# Editing a minibinder against a D-serine deaminase-like protein

The target is a D-serine deaminase-like pyridoxal phosphate-dependent protein from Actinoplanes, or possibly one domain of it.

Target sequence: MTAAPERVGLEDFELHSPVRPKNVLEAMRREAERHKALLGEGRTLVPNRYTVGLSAYDHRRWAPHATQLAQDLAVHQAALIADQAWIVYGDVSVEIFVLEDLDTGTFRVAALLEPDPPPLVSFGDEAVATLVSAEGQVWPLSAGLTVLGRDRQSGVRLRDPGVSRRHLILEAADDRITLTDLGSHNGTRVNGHPVATVDLRPGDVIEVGGTHLTLRSAT

Starting minibinder: MKSKMTADVSFVKDKKLRKEMEKAIKNQDPSKYNQLKVKWMLENGIPDSELYEDVVFETEYTVQ

A model of the two together, with the target as the first chain:
Amino acid sequence: MTAAPERVGLEDFELHSPVRPKNVLEAMRREAERHKALLGEGRTLVPNRYTVGLSAYDHRRWAPHATQLAQDLAVHQAALIADQAWIVYGDVSVEIFVLEDLDTGTFRVAALLEPDPPPLVSFGDEAVATLVSAEGQVWPLSAGLTVLGRDRQSGVRLRDPGVSRRHLILEAADDRITLTDLGSHNGTRVNGHPVATVDLRPGDVIEVGGTHLTLRSAT
Amino acid sequence: MKSKMTADVSFVKDKKLRKEMEKAIKNQDPSKYNQLKVKWMLENGIPDSELYEDVVFETEYTVQ
Repeated sequence: MTAAPERVGLEDFELHSPVRPKNVLEAMRREAERHKALLGEGRTLVPNRYTVGLSAYDHRRWAPHATQLAQDLAVHQAALIADQAWIVYGDVSVEIFVLEDLDTGTFRVAALLEPDPPPLVSFGDEAVATLVSAEGQVWPLSAGLTVLGRDRQSGVRLRDPGVSRRHLILEAADDRITLTDLGSHNGTRVNGHPVATVDLRPGDVIEVGGTHLTLRSAT
Repeated sequence: MKSKMTADVSFVKDKKLRKEMEKAIKNQDPSKYNQLKVKWMLENGIPDSELYEDVVFETEYTVQ
């Protein structure tokens, strides 16, 4: 079995910028390693929030694609975290901003361990979709990544013992919501079918352990 | 590569833990700081955002 290399989705977007997305991704990987908290029993917690400060010159080149670049960096960082079997609170997020005092080709990364769960239900237009349990509990899905699992750091935290600690990720980017199973013990089903990765649509039913969650469009 | 780490942990009431956290900040050791932060959260729950101003740890990178 050959796994395709994880695409950053950050291949050269005609960016004529000395700082490349690959440079930033590598720095974010280093920061996760440098900030890791060893929790014992082989468990490792890493930062979930990353901010990237670019020089004015580099930022100007990134700006037309900044939202997509931030999302792609977050997706790849979340995949790294899952591949290492590390733990993260809530969503991995990336924000890109300008730092006027930086020379071209210099950038700064801050990595923060956010103690709160993902943003509480946004009753405005920020949510792109919601997950609803059979009991009526609701989790809004904002743009970006949401980890679903039994662990207390999960953005969608389930107490179902049949759910892995880090069971799957949901990526909400633009008008797409993609589910990726993170090598869960019991697997993930969507509309009754086992999946590894699938694009979701409103009305789809996600089954993890004994829990059923329905995706709804944002209202 | 240049790193900077700052925080205000004066809200941590456990004097031993607070001193350990301050030492990690002084030593620019984000891994140790985060281990201590998790220890605090296990004892106190997730902090209220009004009581908690997180550590800003910034690292500067230069390509080439």

All structures and binding changes here are computed predictions, and none has been measured.

## Step 1: D54L and E60K

With D54L and E60K together, the binder is predicted to bind much worse than its parent, the starting design, and both edits are dropped. In the parent, loop residue D54 only grazes the target's L112 and L113. E60, on the binder's second strand, lies against target T106 and forms a salt bridge with R108.

The variant cannot be placed reliably on the target. A lysine facing an arginine would turn attraction into repulsion, a plausible cause, though D54L may contribute too.

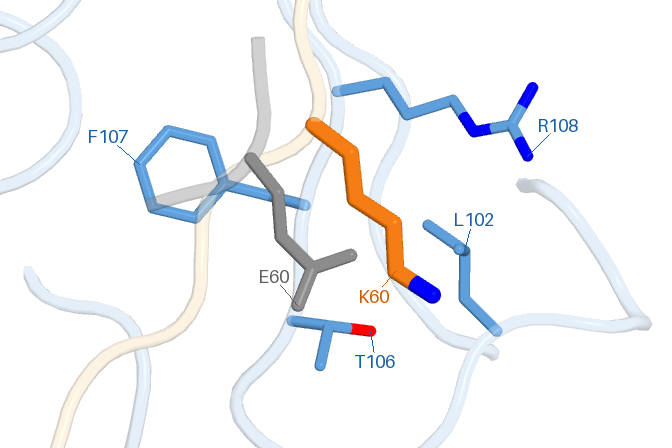
E60K beside target L102, T106, F107 and R108, with the old side chain in gray, the new one in orange and target residues in blue. Only one of the repeated predictions is pictured each time, with dashes for its possible hydrogen bonds; the text goes by what most predictions agree on, which may be fewer bonds.

## Step 2: Y61A

Y61A greatly reduces predicted binding, so the tyrosine stays. From the second strand, Y61 nestles among target A27, R30, E31, F107 and V109. It hydrogen-bonds to E31, and its backbone pairs with that of F107.

With alanine, no dependable binding arrangement emerges. Alanine can still make backbone hydrogen bonds, so the loss probably comes from removing the ring and its hydroxyl.

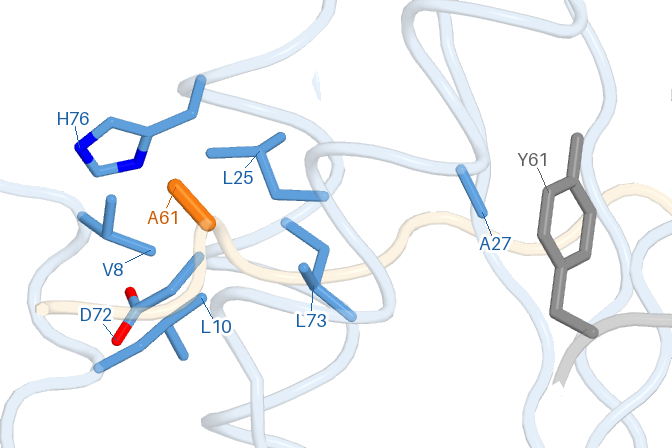
Y61A, with the variant laid onto the parent's pose and target V8, L10, L25, A27, D72, L73 and H76 drawn.

## Step 3: E60D

E60D is predicted to bind better, and this design becomes the parent. Aspartate keeps the contact with target T106 and the salt bridge to R108, while the binder's neighboring T59 stops resting against target E31.

The charge is the same on a side chain one carbon shorter. Having less flexibility to give up on binding may help, but the contacts themselves show no clear reason for the gain.

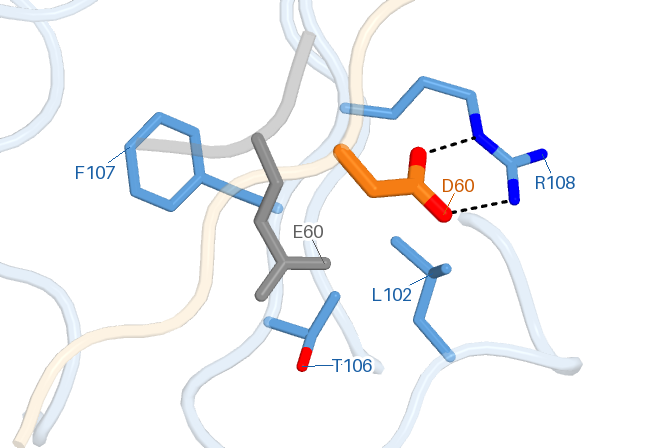
E60D with target L102, T106, F107 and R108.

## Step 4: F57Y

Predicted binding falls sharply with F57Y, which is discarded. F57, also on the second strand, leans on H35 in a target helix. Tyrosine touches both H35 and R34, and the binder settles in a different position.

The added hydroxyl may be hard to accommodate against this helix, although that is only an inference. Touching more of the target does not guarantee a better fit.

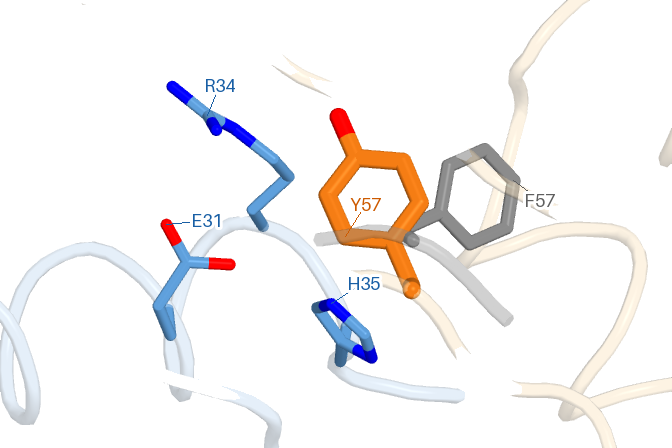
F57Y next to target E31, R34 and H35.

## Step 5: D60P and Y61K

The pair D60P and Y61K is predicted to bind far worse, and neither is kept. The parent's D60 supplies the salt bridge to target R108, and Y61 fills the space between the target's helix and its F107 and V109.

The variant has no trustworthy placement. Proline removes the charge and tends to disrupt strands, while lysine lacks the aromatic ring. Step 2 suggests that losing the tyrosine could be enough, but the two effects are not separated here.

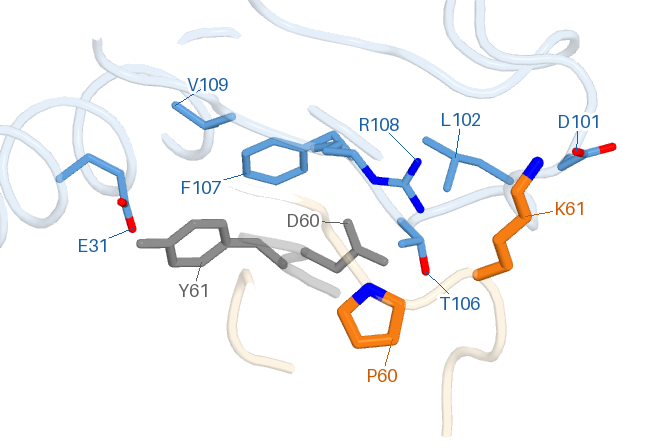
D60P and Y61K, with the variant laid onto the parent's pose, near target E31, T106, F107, R108 and V109.

## Step 6: Q35S

Q35S leaves predicted binding essentially unchanged, and the parent stands. Q35, in the binder's second helix, brushes target A37 and L38, whereas serine hydrogen-bonds to the L38 backbone.

As the binder readjusts, its V38 meets target L45, but its K37 loses a hydrogen bond to the backbone of target L113. These gains and losses may roughly cancel.

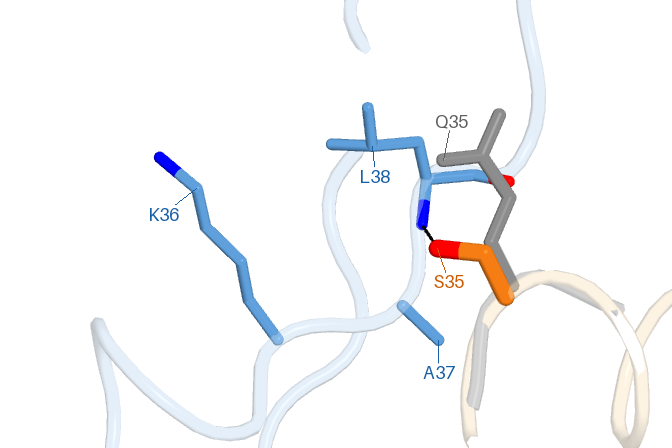
Q35S near target K36, A37 and L38, with the parent laid onto the new pose.

## Step 7: E50D

With E50D, predicted binding is about the same, so the edit is not adopted. E50 sits in the loop after the second helix and makes glancing contact with target R165. Aspartate forms a salt bridge with R150 instead. Salt bridges exposed to water often contribute little, which may be the case here.

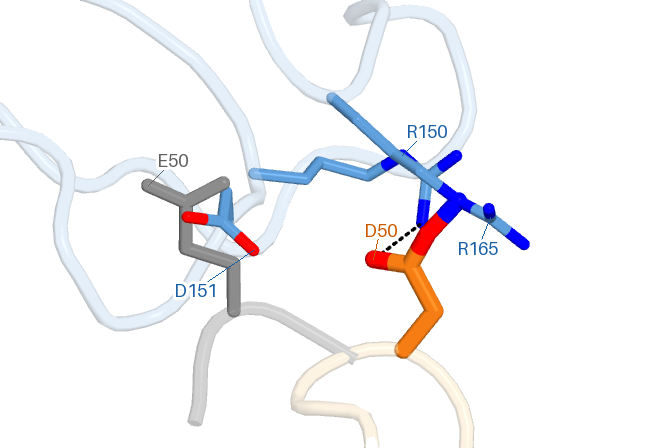
E50D with target R150, D151 and R165, the parent laid onto the new pose.

## Step 8: E53S

E53S improves predicted binding and joins E60D in the parent. E53, in the same loop, has no lasting contact with the target. Serine lies against target L113, and the two backbones hydrogen-bond. A small, uncharged side chain may let the loop approach this leucine more closely.

The binder also moves. Its Q35 hydrogen-bonds to the backbone of target L38, and its D48 gains a salt bridge with target R43 and contact with Y89. Binder K37 gives up its hydrogen bond to L113. The benefit may be spread across this rearrangement.

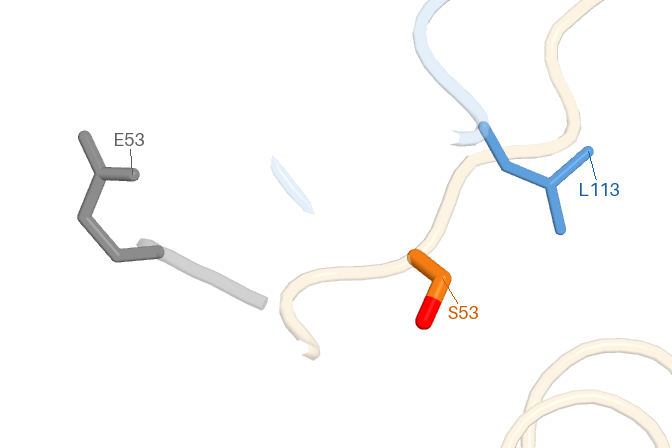
E53S beside target L113, with the parent laid onto the new pose.

## Step 9: V9P

V9P makes no appreciable difference to predicted binding and is left behind. Neither valine nor proline engages the target from this loop position.

The binder's placement changes nonetheless. Its S3 hydrogen-bonds to target R34, its D48 trades target Y89 for L39, and its L51 replaces N34 against target L113. The two arrangements appear similarly favorable.

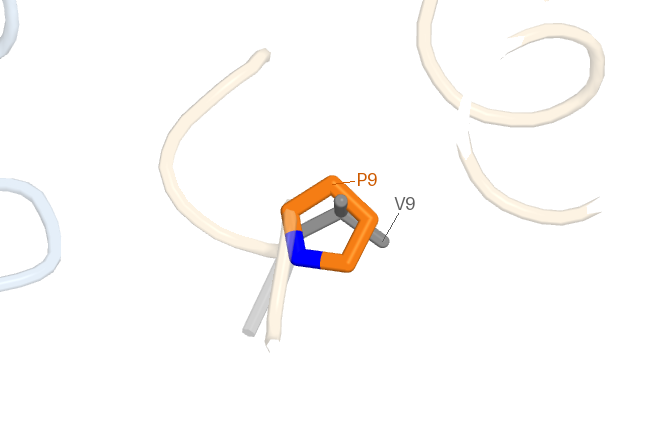
V9P, with the parent laid onto the new pose and no target residue close enough to draw.

## Step 10: V55I

The V55I variant is predicted to bind worse, so the parent keeps valine. Just before the second strand, V55 lightly touches target H35 and L112. Isoleucine retains only the faint L112 contact. Its extra carbon finds nothing new to hold, but so small a change in contacts does not readily explain the decline.

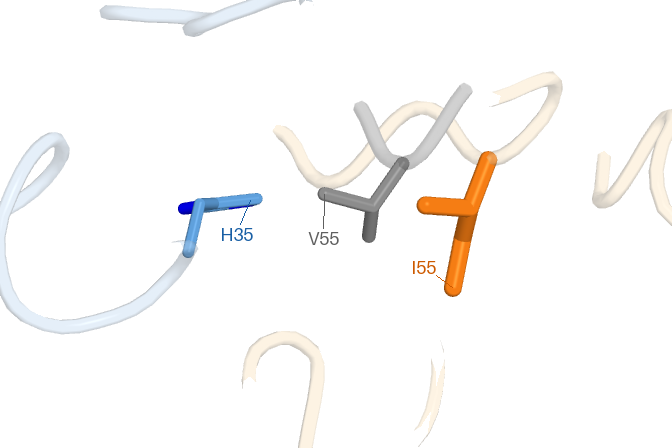
V55I near target H35.

## Step 11: V38W

Predicted binding is greatly reduced by V38W, and the edit is dropped. From the second helix, V38 skims target A37, L39 and L45. Tryptophan presses against L39, L45 and Y89, and the binder is displaced.

Binder S3 gains a hydrogen bond to target R34, and K37 reconnects with target L113. However, Q35 stops resting on target L38, and D48 loses both Y89 and its salt bridge to R43. The bulky ring seems to win its own contacts at the expense of the surrounding fit.

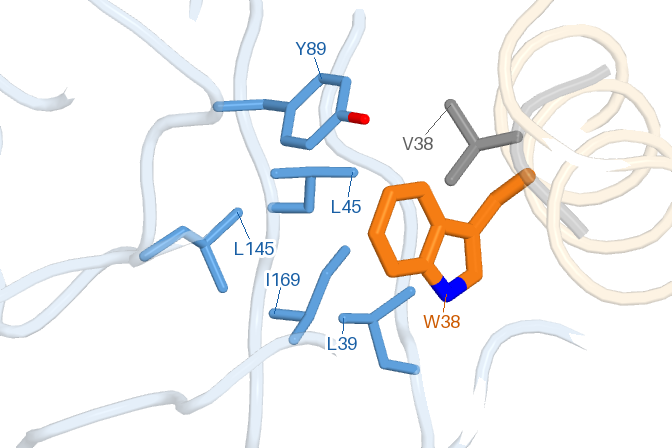
V38W among target L39, L45, Y89, L145 and I169, with the parent laid onto the new pose.

## Step 12: D48E

Predicted binding holds steady with D48E, which is not carried forward. Loop residue D48 forms a salt bridge with target R43 and touches Y89. Glutamate preserves both interactions and adds a hydrogen bond to Y89. This site appears to accept an acid of either length.

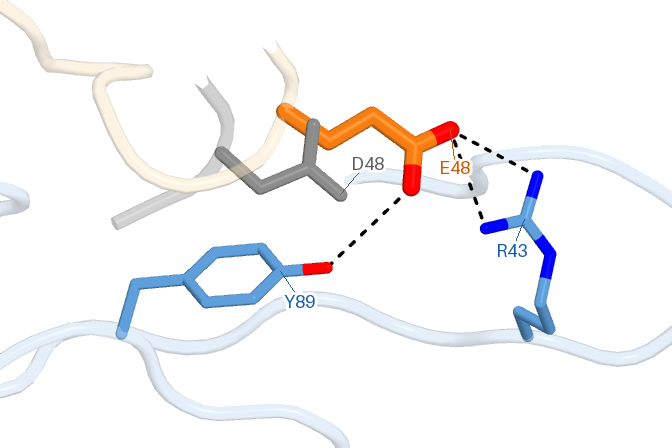
D48E with target R43 and Y89.

## Step 13: G45A

G45A is predicted to bind much worse, and glycine is retained. G45 lies in the loop just after the second helix and makes no consistent target contact, yet the alanine variant has no well-defined placement.

Glycine can adopt backbone angles that are costly for other residues, and it often ends helices. It may shape the loop that presents D48 and S53 to the target.

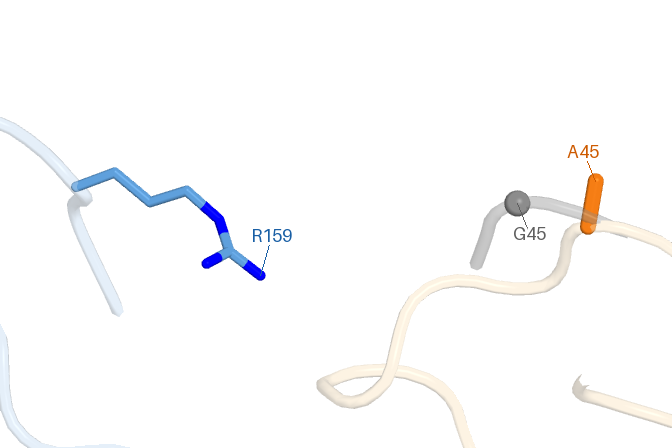
G45A with target R159.

## Step 14: Q28L and V55I

Together, Q28L and V55I greatly improve predicted binding, and both enter the parent. Q28, in the loop before the second helix, stays clear of the target, while leucine just reaches target R34. At position 55, valine's light contacts with target H35 and L112 disappear.

The binder repositions so that its S3 hydrogen-bonds to R34, and its D48 meets target L39 and hydrogen-bonds to the G40 backbone. D48 leaves Y89, and binder N34 and S53 no longer nestle against target L113.

V55I alone reduced predicted binding in this same parent, so Q28L appears to make the difference, either by itself or in cooperation with V55I. Leucine's faint contact hardly explains so large a gain, which may instead come from the new seating.

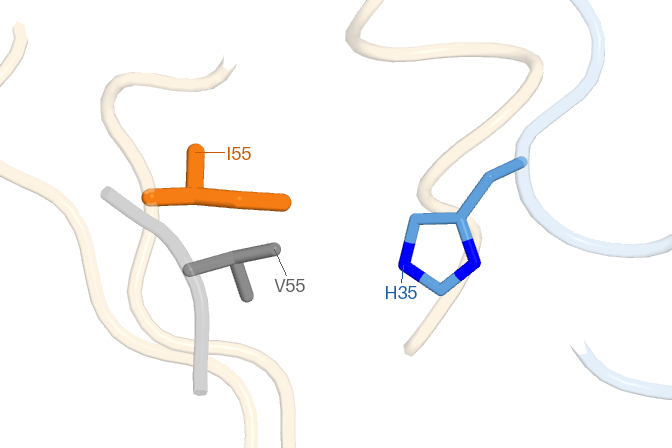
V55I, one of this step's two edits, near target H35.

## Step 15: D29E

D29E reduces predicted binding and is set aside. Neither acid contacts the target consistently from this position just ahead of the second helix. Farther away, binder D48 loses its hydrogen bond to target G40, and the backbones of S49 and L51 lose theirs to target Y89.

Aspartate often caps the start of a helix better than glutamate does, so the effect could travel through the binder's own structure.

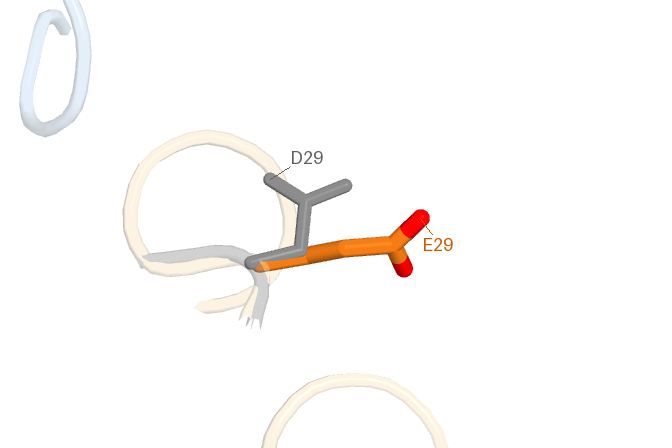
D29E, with the parent laid onto the new pose and no target residue within drawing range.

## Step 16: T6S and N27E

Combining T6S and N27E gives a design predicted to bind worse, and the parent stays. Position 6 is in the binder's first strand and position 27 in its first helix. Neither holds onto the target before or after the edits.

The binder moves, restoring the contacts of N34 and S53 with target L113 and of D48 with target Y89. D48 loses target L39 and G40, and S49 loses its hydrogen bond to Y89. This partly reverses the rearrangement of step 14, though which edit causes it is unknown.

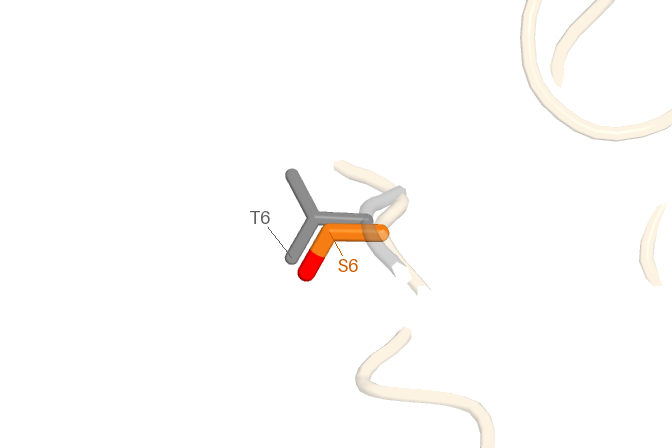
T6S, with the parent laid onto the new pose and no target residue near enough to show.

## The resulting design

The best design is the one from step 14, carrying Q28L, E53S, V55I and E60D. It is predicted to bind much better than the start, with a confidently modelled interface.

Final sequence: MKSKMTADVSFVKDKKLRKEMEKAIKNLDPSKYNQLKVKWMLENGIPDSELYSDIVFETDYTVQ

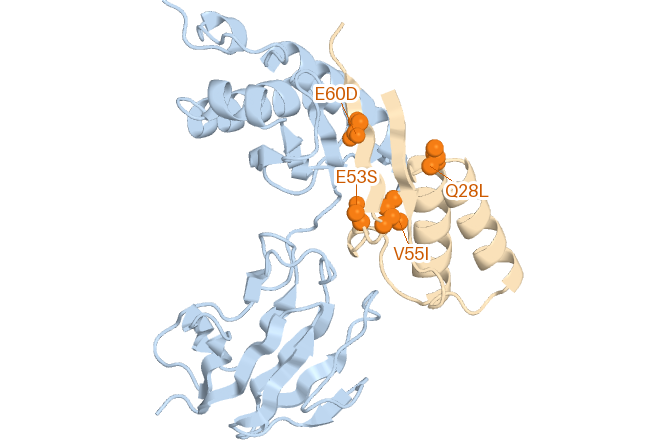
The whole final complex, with the target in pale blue, the binder in pale orange and side chains that differ from the start as orange spheres.

## What this target wants

The predictions favor a binder that pairs its backbone with target G105, F107 and V109, here through V63, Y61 and T59. Along this strand, they favor tyrosine at 61 to fill the space beside target E31, and an acid at 60 facing R108, preferably aspartate. Against target H35, phenylalanine at 57 is preferred to tyrosine.

The binder's long loop provides another grip. It calls for a small serine at 53 beside target L113, an acid at 48 facing R43, and glycine at 45. The second helix meets target R34 through L38, and the favored design keeps aspartate at 29 just ahead of it, along with L28 paired with I55.

The predictions argue against losing the ring at 61, putting tryptophan at 38 or introducing V55I alone. They also disfavor the combinations that remove the acid at 60, and T6S with N27E. An added contact is no assurance of better predicted binding, and residues that never touch the target can still influence how the binder sits.